# Designing a minibinder for a Flaviaesturariibacter lipocalin-like protein

The target is a lipocalin-like domain-containing protein from Flaviaesturariibacter, and the sequence used here may be just one domain of it. The site lies mainly on strands, with some contribution from loops, and mixes aromatic, small polar and charged residues.

Target sequence: MRHSFLYRTTLLALLMGLGFSCKKSDATEGPVNVGGYLESGNWRVSSFRDSGQDETAHFSGYTFTFAANGAVVATNTVTTATGYWGSGIDDGVSKVHLFFQTPPDFQDLNDDWDVRNASVTRIELADSSGGGSGVDVLVLERD

Starting binder, 67 residues: QRARARINFKGLKPGGSAMAAAMKQLMEAANAGGELDFDEKEAEAKLSPKNFRLFKKIFKFKVQQQQ

This is the structural model for those sequences.
Amino acid sequence: MRHSFLYRTTLLALLMGLGFSCKKSDATEGPVNVGGYLESGNWRVSSFRDSGQDETAHFSGYTFTFAANGAVVATNTVTTATGYWGSGIDDGVSKVHLFFQTPPDFQDLNDDWDVRNASVTRIELADSSGGGSGVDVLVLERD
Amino acid sequence: QRARARINFKGLKPGGSAMAAAMKQLMEAANAGGELDFDEKEAEAKLSPKNFRLFKKIFKFKVQQQQ
């Protein structure tokens, strides 16, 4: 007479482990070149912090399109900005560079950015080389 | 043997327009698959220090993409 006294031990330990999953592994598979992500859609600036200030509103309404030939176009209902971009891995760091000549507000994006986080929908860029007053952050989100 | 594709800074007006012109040449040459090259002294003479550093980094990445 062996009855349904079953150890349903399947659920017990798993829930505890998931709560402490560390997200500090920055080298899980090595750096990812994000060029393919940028090329595959349209993007907007969801956050831009420059020299300790939130300058996101300067880019409100702009849609960015990153072409494989290295051109980037940002447009709203009024203005179109054109520039150049590229991506690659430099000394184990995923990088994105941007260059706009006009309009003047877009010159603030000109940099060789480090990729801090990347997915098919969100790319977070950072630059801490600007003299030590803080980290500049540029976040692009896919439309 | 790929053809040389030198980014030419001679005759460019120094400043931001030189950077835009150099970037255009670099992108066209890279897309055509040419062997990329430029004269560092000429580039430094036409570009601001910040733009010169940025151009060299972009150039490096374009060369890496061809390997």
């Amino acid at each position: 007479m062996r009855h349904s006294f079953l150890y349903r031990t399947t659920l017990l330990a798993l829930l505890m482990g998931l709560g402490f999953s560390c997200k500090k592994s920055d080298a899980t598979e090595g750096p990812v070149n994000v060029g393919g992500y940028l090329e595959s859609g349209n993007w907007r600036v969801s956050s831009f912090r420059d020299s300790g200030q939130d300058e996101t509103a300067h880019f409100s309404g702009y849609t960015f399109t990153f072409a494989a030939n290295g051109a980037v176009v940002a447009t709203n209902t009024v203005t179109t900005a054109t520039g150049y971009w590229g991506s690659g891995i430099d000394d184990g760091v995923s990088k994105v560079h941007l260059f706009f000549q006009t309009p003047p507000d877009f010159q603030d994006l000109n940099d060789d950015w480090d990729v801090r986080n990347a997915s098919v929908t969100r790319i977070e860029l950072a630059d801490s080389s600007g003299g030590g007053s803080g980290v500049d952050v540029l976040v692009l989100e896919r439309d | 043997q790929r053809a040389r594709a030198r980014i030419n800074f001679k005759g460019l007006k120094p400043g931001g327009s030189a950077m835009a012109a150099a970037m255009k040449q670099l992108m066209e040459a890279a897309n055509a698959g040419g062997e990329l090259d430029f004269d560092e002294k000429e580039a430094e003479a036409k570009l601001s220090p910040k733009n010169f550093r940025l151009f060299k980094k972009i150039f490096k990445f374009k060369v890496q993409q061809q390997q």

The binder meets the site with helices 1 and 3. Each trial mutates the parent, meaning the best design so far, and is compared with it. All structures and outcomes here come from computation, and none was measured in an experiment.

## Trial 1: M19Q

Binder M19, in helix 1, rests against target F99. What happens when it becomes glutamine?

The mutation is expected to reduce affinity and is dropped. Q19 still reaches F99, but its polar amide probably suits an aromatic face less well than methionine's nonpolar thioether does.

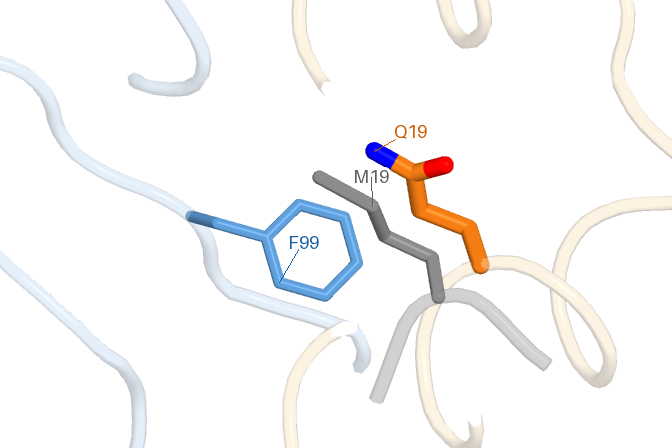
M19Q beside target F99, with the old side chain in gray, the new one in orange and target residues in blue. The close-ups each come from a single predicted structure, whose polar contacts are dashed; the description keeps to bonds found in a majority of the models.

## Trial 2: F61N/Q65L

In helix 3, binder F61 lies across target S87, G88, D90, K95 and H97, while Q65 grazes target S87. How do asparagine and leucine fare in their places?

The pair underperforms in silico, so the parent stays. N61 hydrogen-bonds to the S87 backbone but gives up the ring's broad contact, and L65 only grazes S87. Lost packing is a plausible cause, though neither mutation is tested alone.

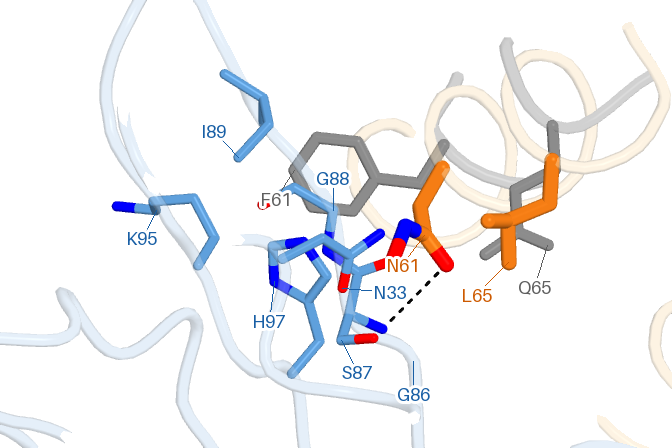
F61N/Q65L near target S87, G88, K95 and H97.

## Trial 3: A20W

Binder A20, in helix 1, touches target Q101. What does a much larger tryptophan do here?

Predicted affinity is about the same, and alanine stays. W20 spreads over target T82, G83, Y84, F99 and Q101. Elsewhere, binder L54 and K57 reach target H97, and K57 forms a salt bridge with target D90. The contacts do not explain why this wider interface brings no gain.

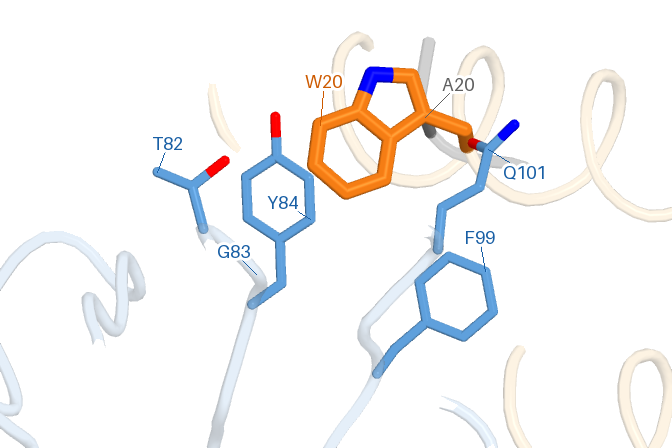
A20W with target T82, G83, Y84, F99 and Q101.

## Trial 4: L54M

Binder L54, in helix 3, sits against target D111 and D112. How does methionine compare?

The calculation disfavors it, and leucine is retained. M54 keeps the contact with D111 but loses D112, suggesting that leucine's branched end fills this spot better than a slender, flexible chain.

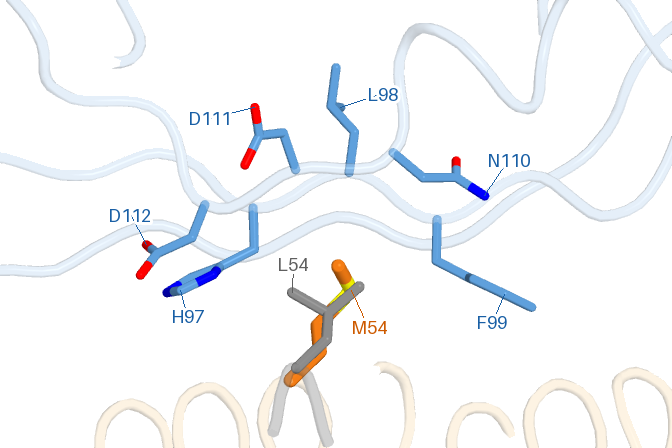
L54M near target H97, N110, D111 and D112.

## Trial 5: S17N

Binder S17, in helix 1, makes only slight contact with target Q101. What follows from a change to asparagine?

The calculation sees little difference, and the parent stands. N17 hydrogen-bonds to Q101, but a bond at the edge of an interface may do little more than replace one with water.

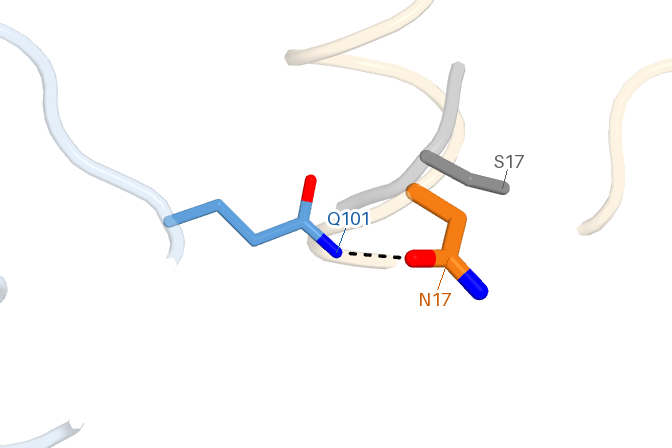
S17N beside target Q101.

## Trial 6: F61M

Binder F61 covers target S87, G88, D90, K95 and H97. What is the effect of methionine at this position?

The design is predicted to bind far more tightly and becomes the parent. M61 touches S87, G88 and K95, without the contacts to D90 and H97, so the extent of contact cannot explain the gain. A flexible nonpolar chain may settle onto these strands more easily than a rigid ring.

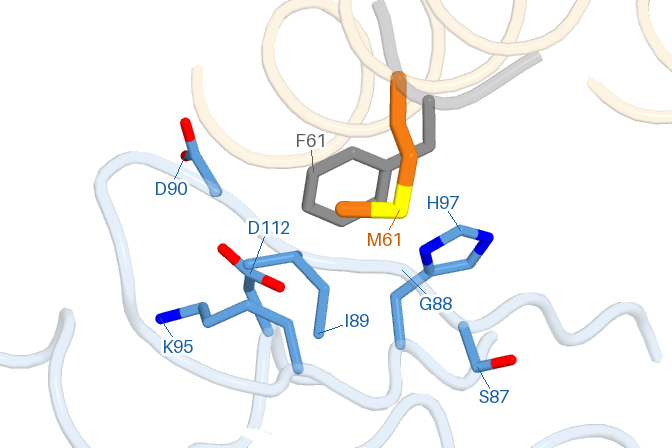
F61M among target S87, G88, D90, K95 and H97.

## Trial 7: N31Q

Binder N31, in helix 1, nestles against target loop residue N69 and hydrogen-bonds to its backbone. What happens if glutamine carries the amide one carbon farther out?

Binding is predicted to be weaker, and the mutation is discarded. Q31 has no lasting contact with the target. Since the chemical group is the same, the bond probably depends on asparagine's particular reach.

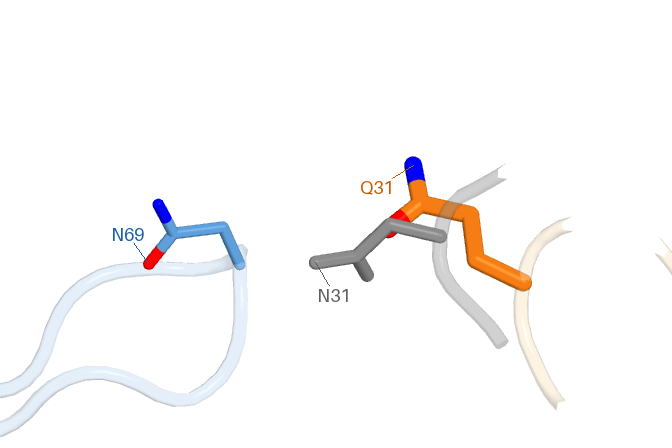
N31Q next to target N69.

## Trial 8: G16K

Binder G16, in helix 1, lies just within reach of target F99 and Q101. How does the design respond to lysine?

It underperforms the parent in silico, so glycine remains. K16 brushes F99, Q101 and target Q107 without engaging any firmly. The contacts give no clear reason, though a long, charged chain may be hard to accommodate here.

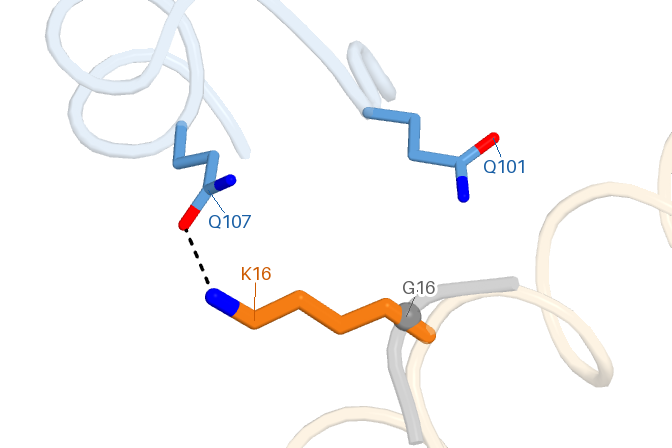
G16K near target Q101 and Q107.

## Trial 9: K60E

Binder K60, in helix 3, forms a salt bridge with target D90. What does reversing its charge do?

Expected affinity is essentially unchanged, and lysine is kept. E60 makes no persistent target contact. The bridge apparently contributes little, perhaps because it is exposed to water and glutamate can turn away from D90.

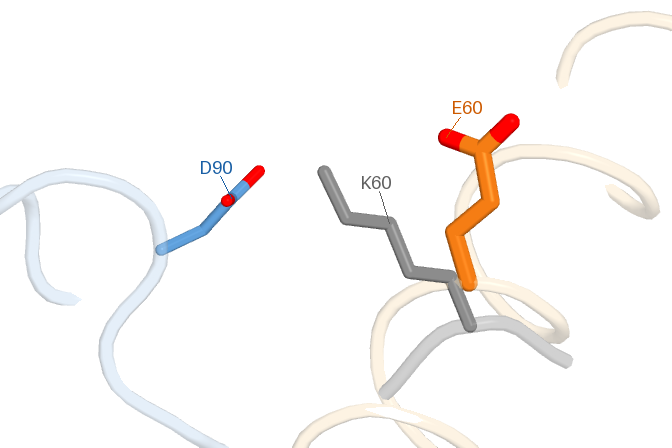
K60E and target D90.

## Trial 10: K24R/K57E

Binder K24, in helix 1, leans on target Y84, and K57, in helix 3, leans on target D112. How do arginine and glutamate perform there?

Together they are expected to reduce affinity, and neither is carried forward. R24 hardly reaches Y84. E57 touches target H97 and D112, bringing its negative charge close to both D90 and D112. Repulsion is a likely cause, but the weakened Y84 contact may share the blame.

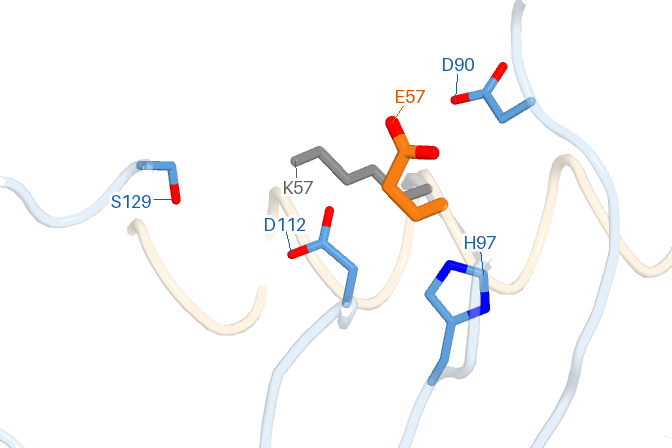
K57E with target D90, H97 and D112.

## Trial 11: R53P/K57M

In helix 3, binder R53 has no consistent target contact, while K57 touches target D112. What comes of proline and methionine at these positions?

The combination is disfavored by the calculation, leaving the parent in place. P53 stays clear of the target, and M57 lies against target D90 and D112 with no positive charge to complement them. Proline can also disrupt a helix, so either mutation could be responsible.

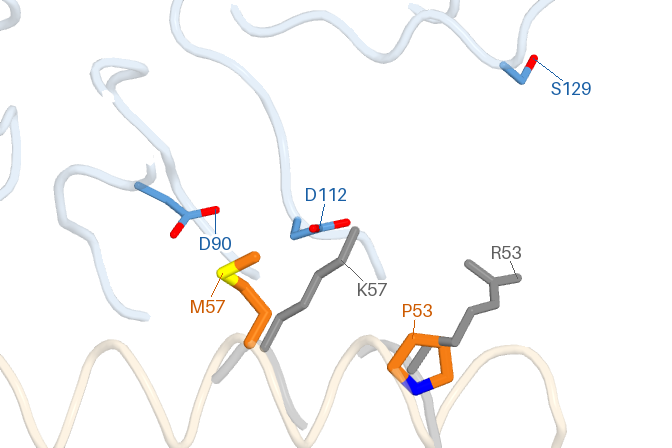
R53P/K57M near target D90 and D112.

## Trial 12: N31D

Binder N31 touches target N69 and bonds to its backbone. How does aspartate, similar in size but negatively charged, compare?

This variant is predicted to bind more weakly, and asparagine stays. D31 loses hold of the target, and binder M23 loses its contact with target F99. Aspartate's side chain cannot donate a hydrogen bond. Taken with N31Q, this suggests that the position needs both a donor and the appropriate length.

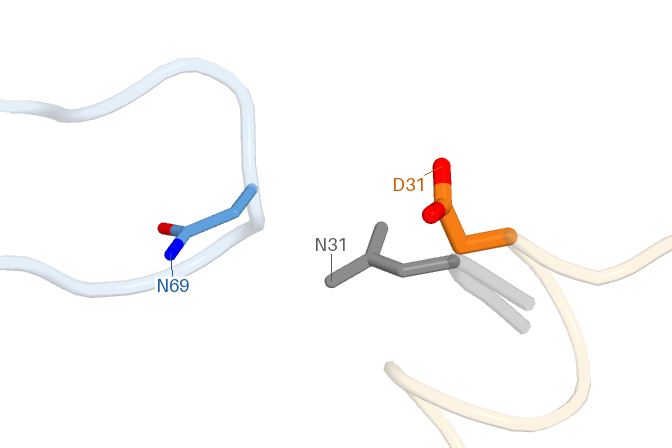
N31D next to target N69.

## Trial 13: M19I

Binder M19 contacts target F99. What is the result of isoleucine, another nonpolar residue?

Predicted affinity falls sharply, and the mutation is rejected. I19 still touches F99, and the backbone of binder G16 gains a hydrogen bond to target Q101. However, binder N31 no longer sits snugly against target N69, and M61 leaves target G88. Branching close to the backbone may shift how the whole binder is seated.

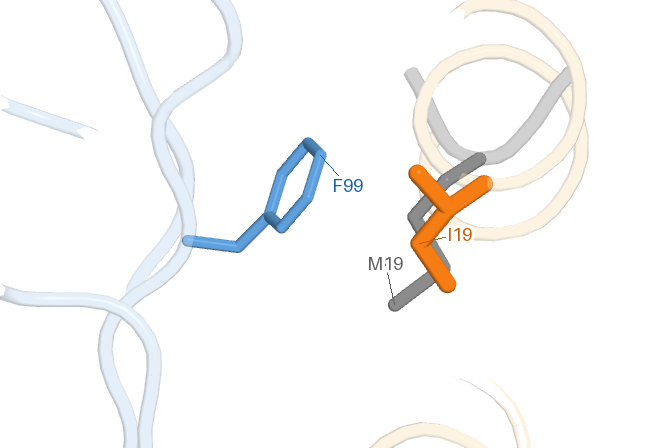
M19I beside target F99.

## Trial 14: M19Q

Binder M19 rests on target F99, as in trial 1, but the parent now carries F61M. How does glutamine fare in this background?

It underperforms by a wide margin in silico, and methionine remains. Q19 again touches F99, so the contacts do not explain the larger penalty. Glutamine has a similar shape and isoleucine is similarly nonpolar, which suggests that the position needs methionine's combination of the two traits.

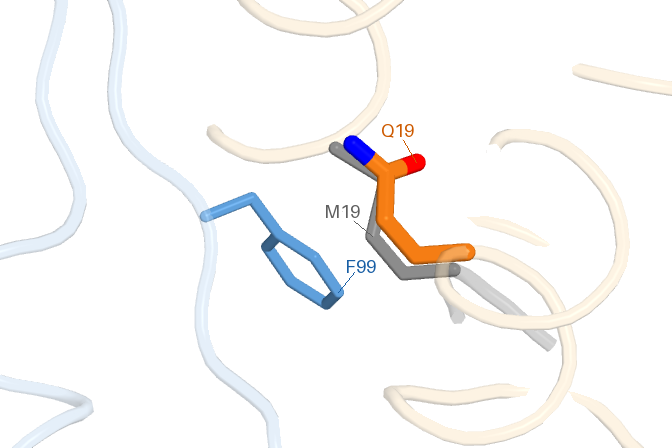
M19Q beside target F99.

## Trial 15: G34D/K50R

Binder G34, in a loop, has no regular contact with the target, and K50, in helix 3, skims target N110. What do aspartate and arginine bring?

The pair is expected to enhance affinity, and both mutations enter the parent. D34 remains off the interface, while R50 hydrogen-bonds to the N110 backbone, a role that suits arginine's long reach and multiple donors. That bond may account for the gain, but an effect of D34 on the loop cannot be excluded.

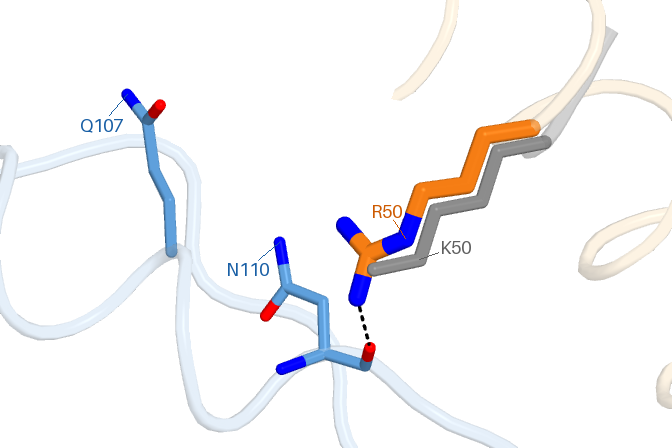
K50R near target Q107 and N110.

## Trial 16: L54V

In this parent, binder L54 touches target N110, D111 and D112. What happens with the shorter valine?

The calculation strongly disfavors it, and leucine is kept. The binder can no longer be placed reliably on the target, so any contacts of V54 are uncertain. Valine may be too short for the spot, and it is less suited to a helix. With L54M, this points to a need for leucine's particular shape.

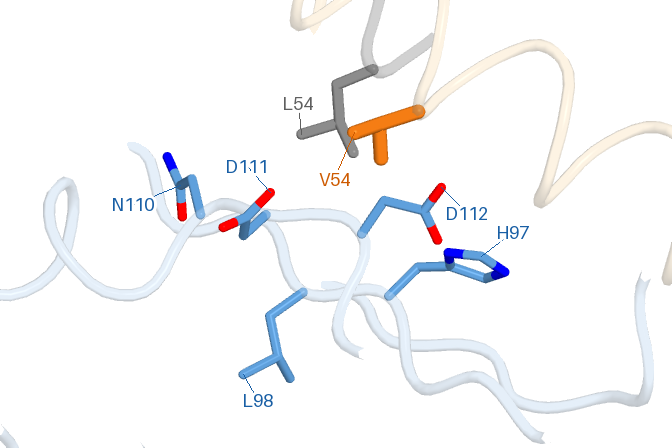
L54V near target H97, N110, D111 and D112.

## Trial 17: I58T

Binder I58, in helix 3, lies against target H97. How does threonine, smaller and bearing a hydroxyl, compare?

It outperforms the parent in silico and is adopted. T58 hydrogen-bonds to H97, whose ring offers a polar partner that isoleucine cannot use. Binder K24 regains contact with target Y84, M27 reaches target G70, and L54 reaches H97, while M61 loses target K95. The new bond and this slight resettling may both contribute.

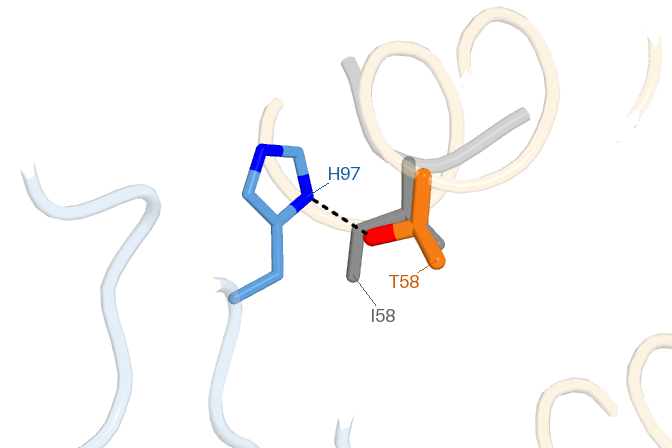
I58T beside target H97.

## The resulting design

The best design overall comes from trial 17 and carries G34D/K50R/I58T/F61M. It is predicted to bind far more tightly than the starting binder, and its interface is modelled with confidence.

Final sequence: QRARARINFKGLKPGGSAMAAAMKQLMEAANAGDELDFDEKEAEAKLSPRNFRLFKKTFKMKVQQQQ

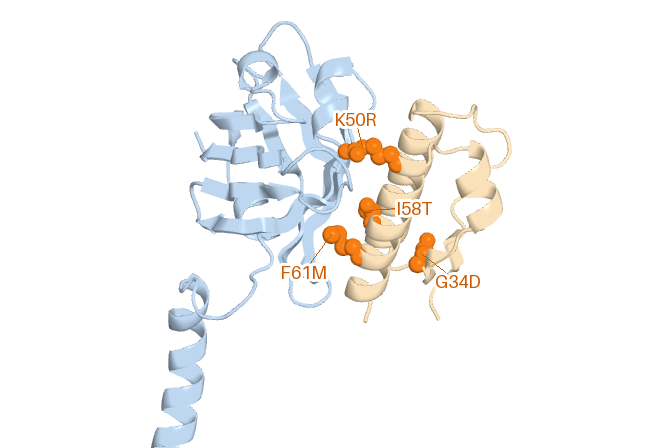
The final complex, with the target in pale blue, the binder in pale orange and the side chains that differ from the start as orange spheres.

## What this target wants from a binder

On helix 1, the predictions favor methionine at position 19 against target F99, over both glutamine and isoleucine. Binder M23 and M27 cover target Y84, although neither is varied here. Position 31 is best served by asparagine, whose short amide reaches the target N69 backbone where glutamine and aspartate do not.

On helix 3, they favor leucine at 54, which in the final model touches target H97, F99, N110, D111 and D112. They also favor threonine at 58 as a hydrogen-bond partner for H97, and flexible methionine at 61 near target S87, the source of the largest predicted gain. Arginine at 50, bonding to the N110 backbone, and lysine at 57, near the acidic D90 and D112, are supported only by paired mutations.

The predictions argue against lysine at 16, against methionine or valine at 54 and, more tentatively, against an acid at 57 or proline at 53. Added bulk at 20, a new hydrogen bond at 17 and the salt bridge at 60 make little computed difference. Overall, the calculation favors side chains of closely matched shape and well-placed hydrogen bonds over simply enlarging the interface.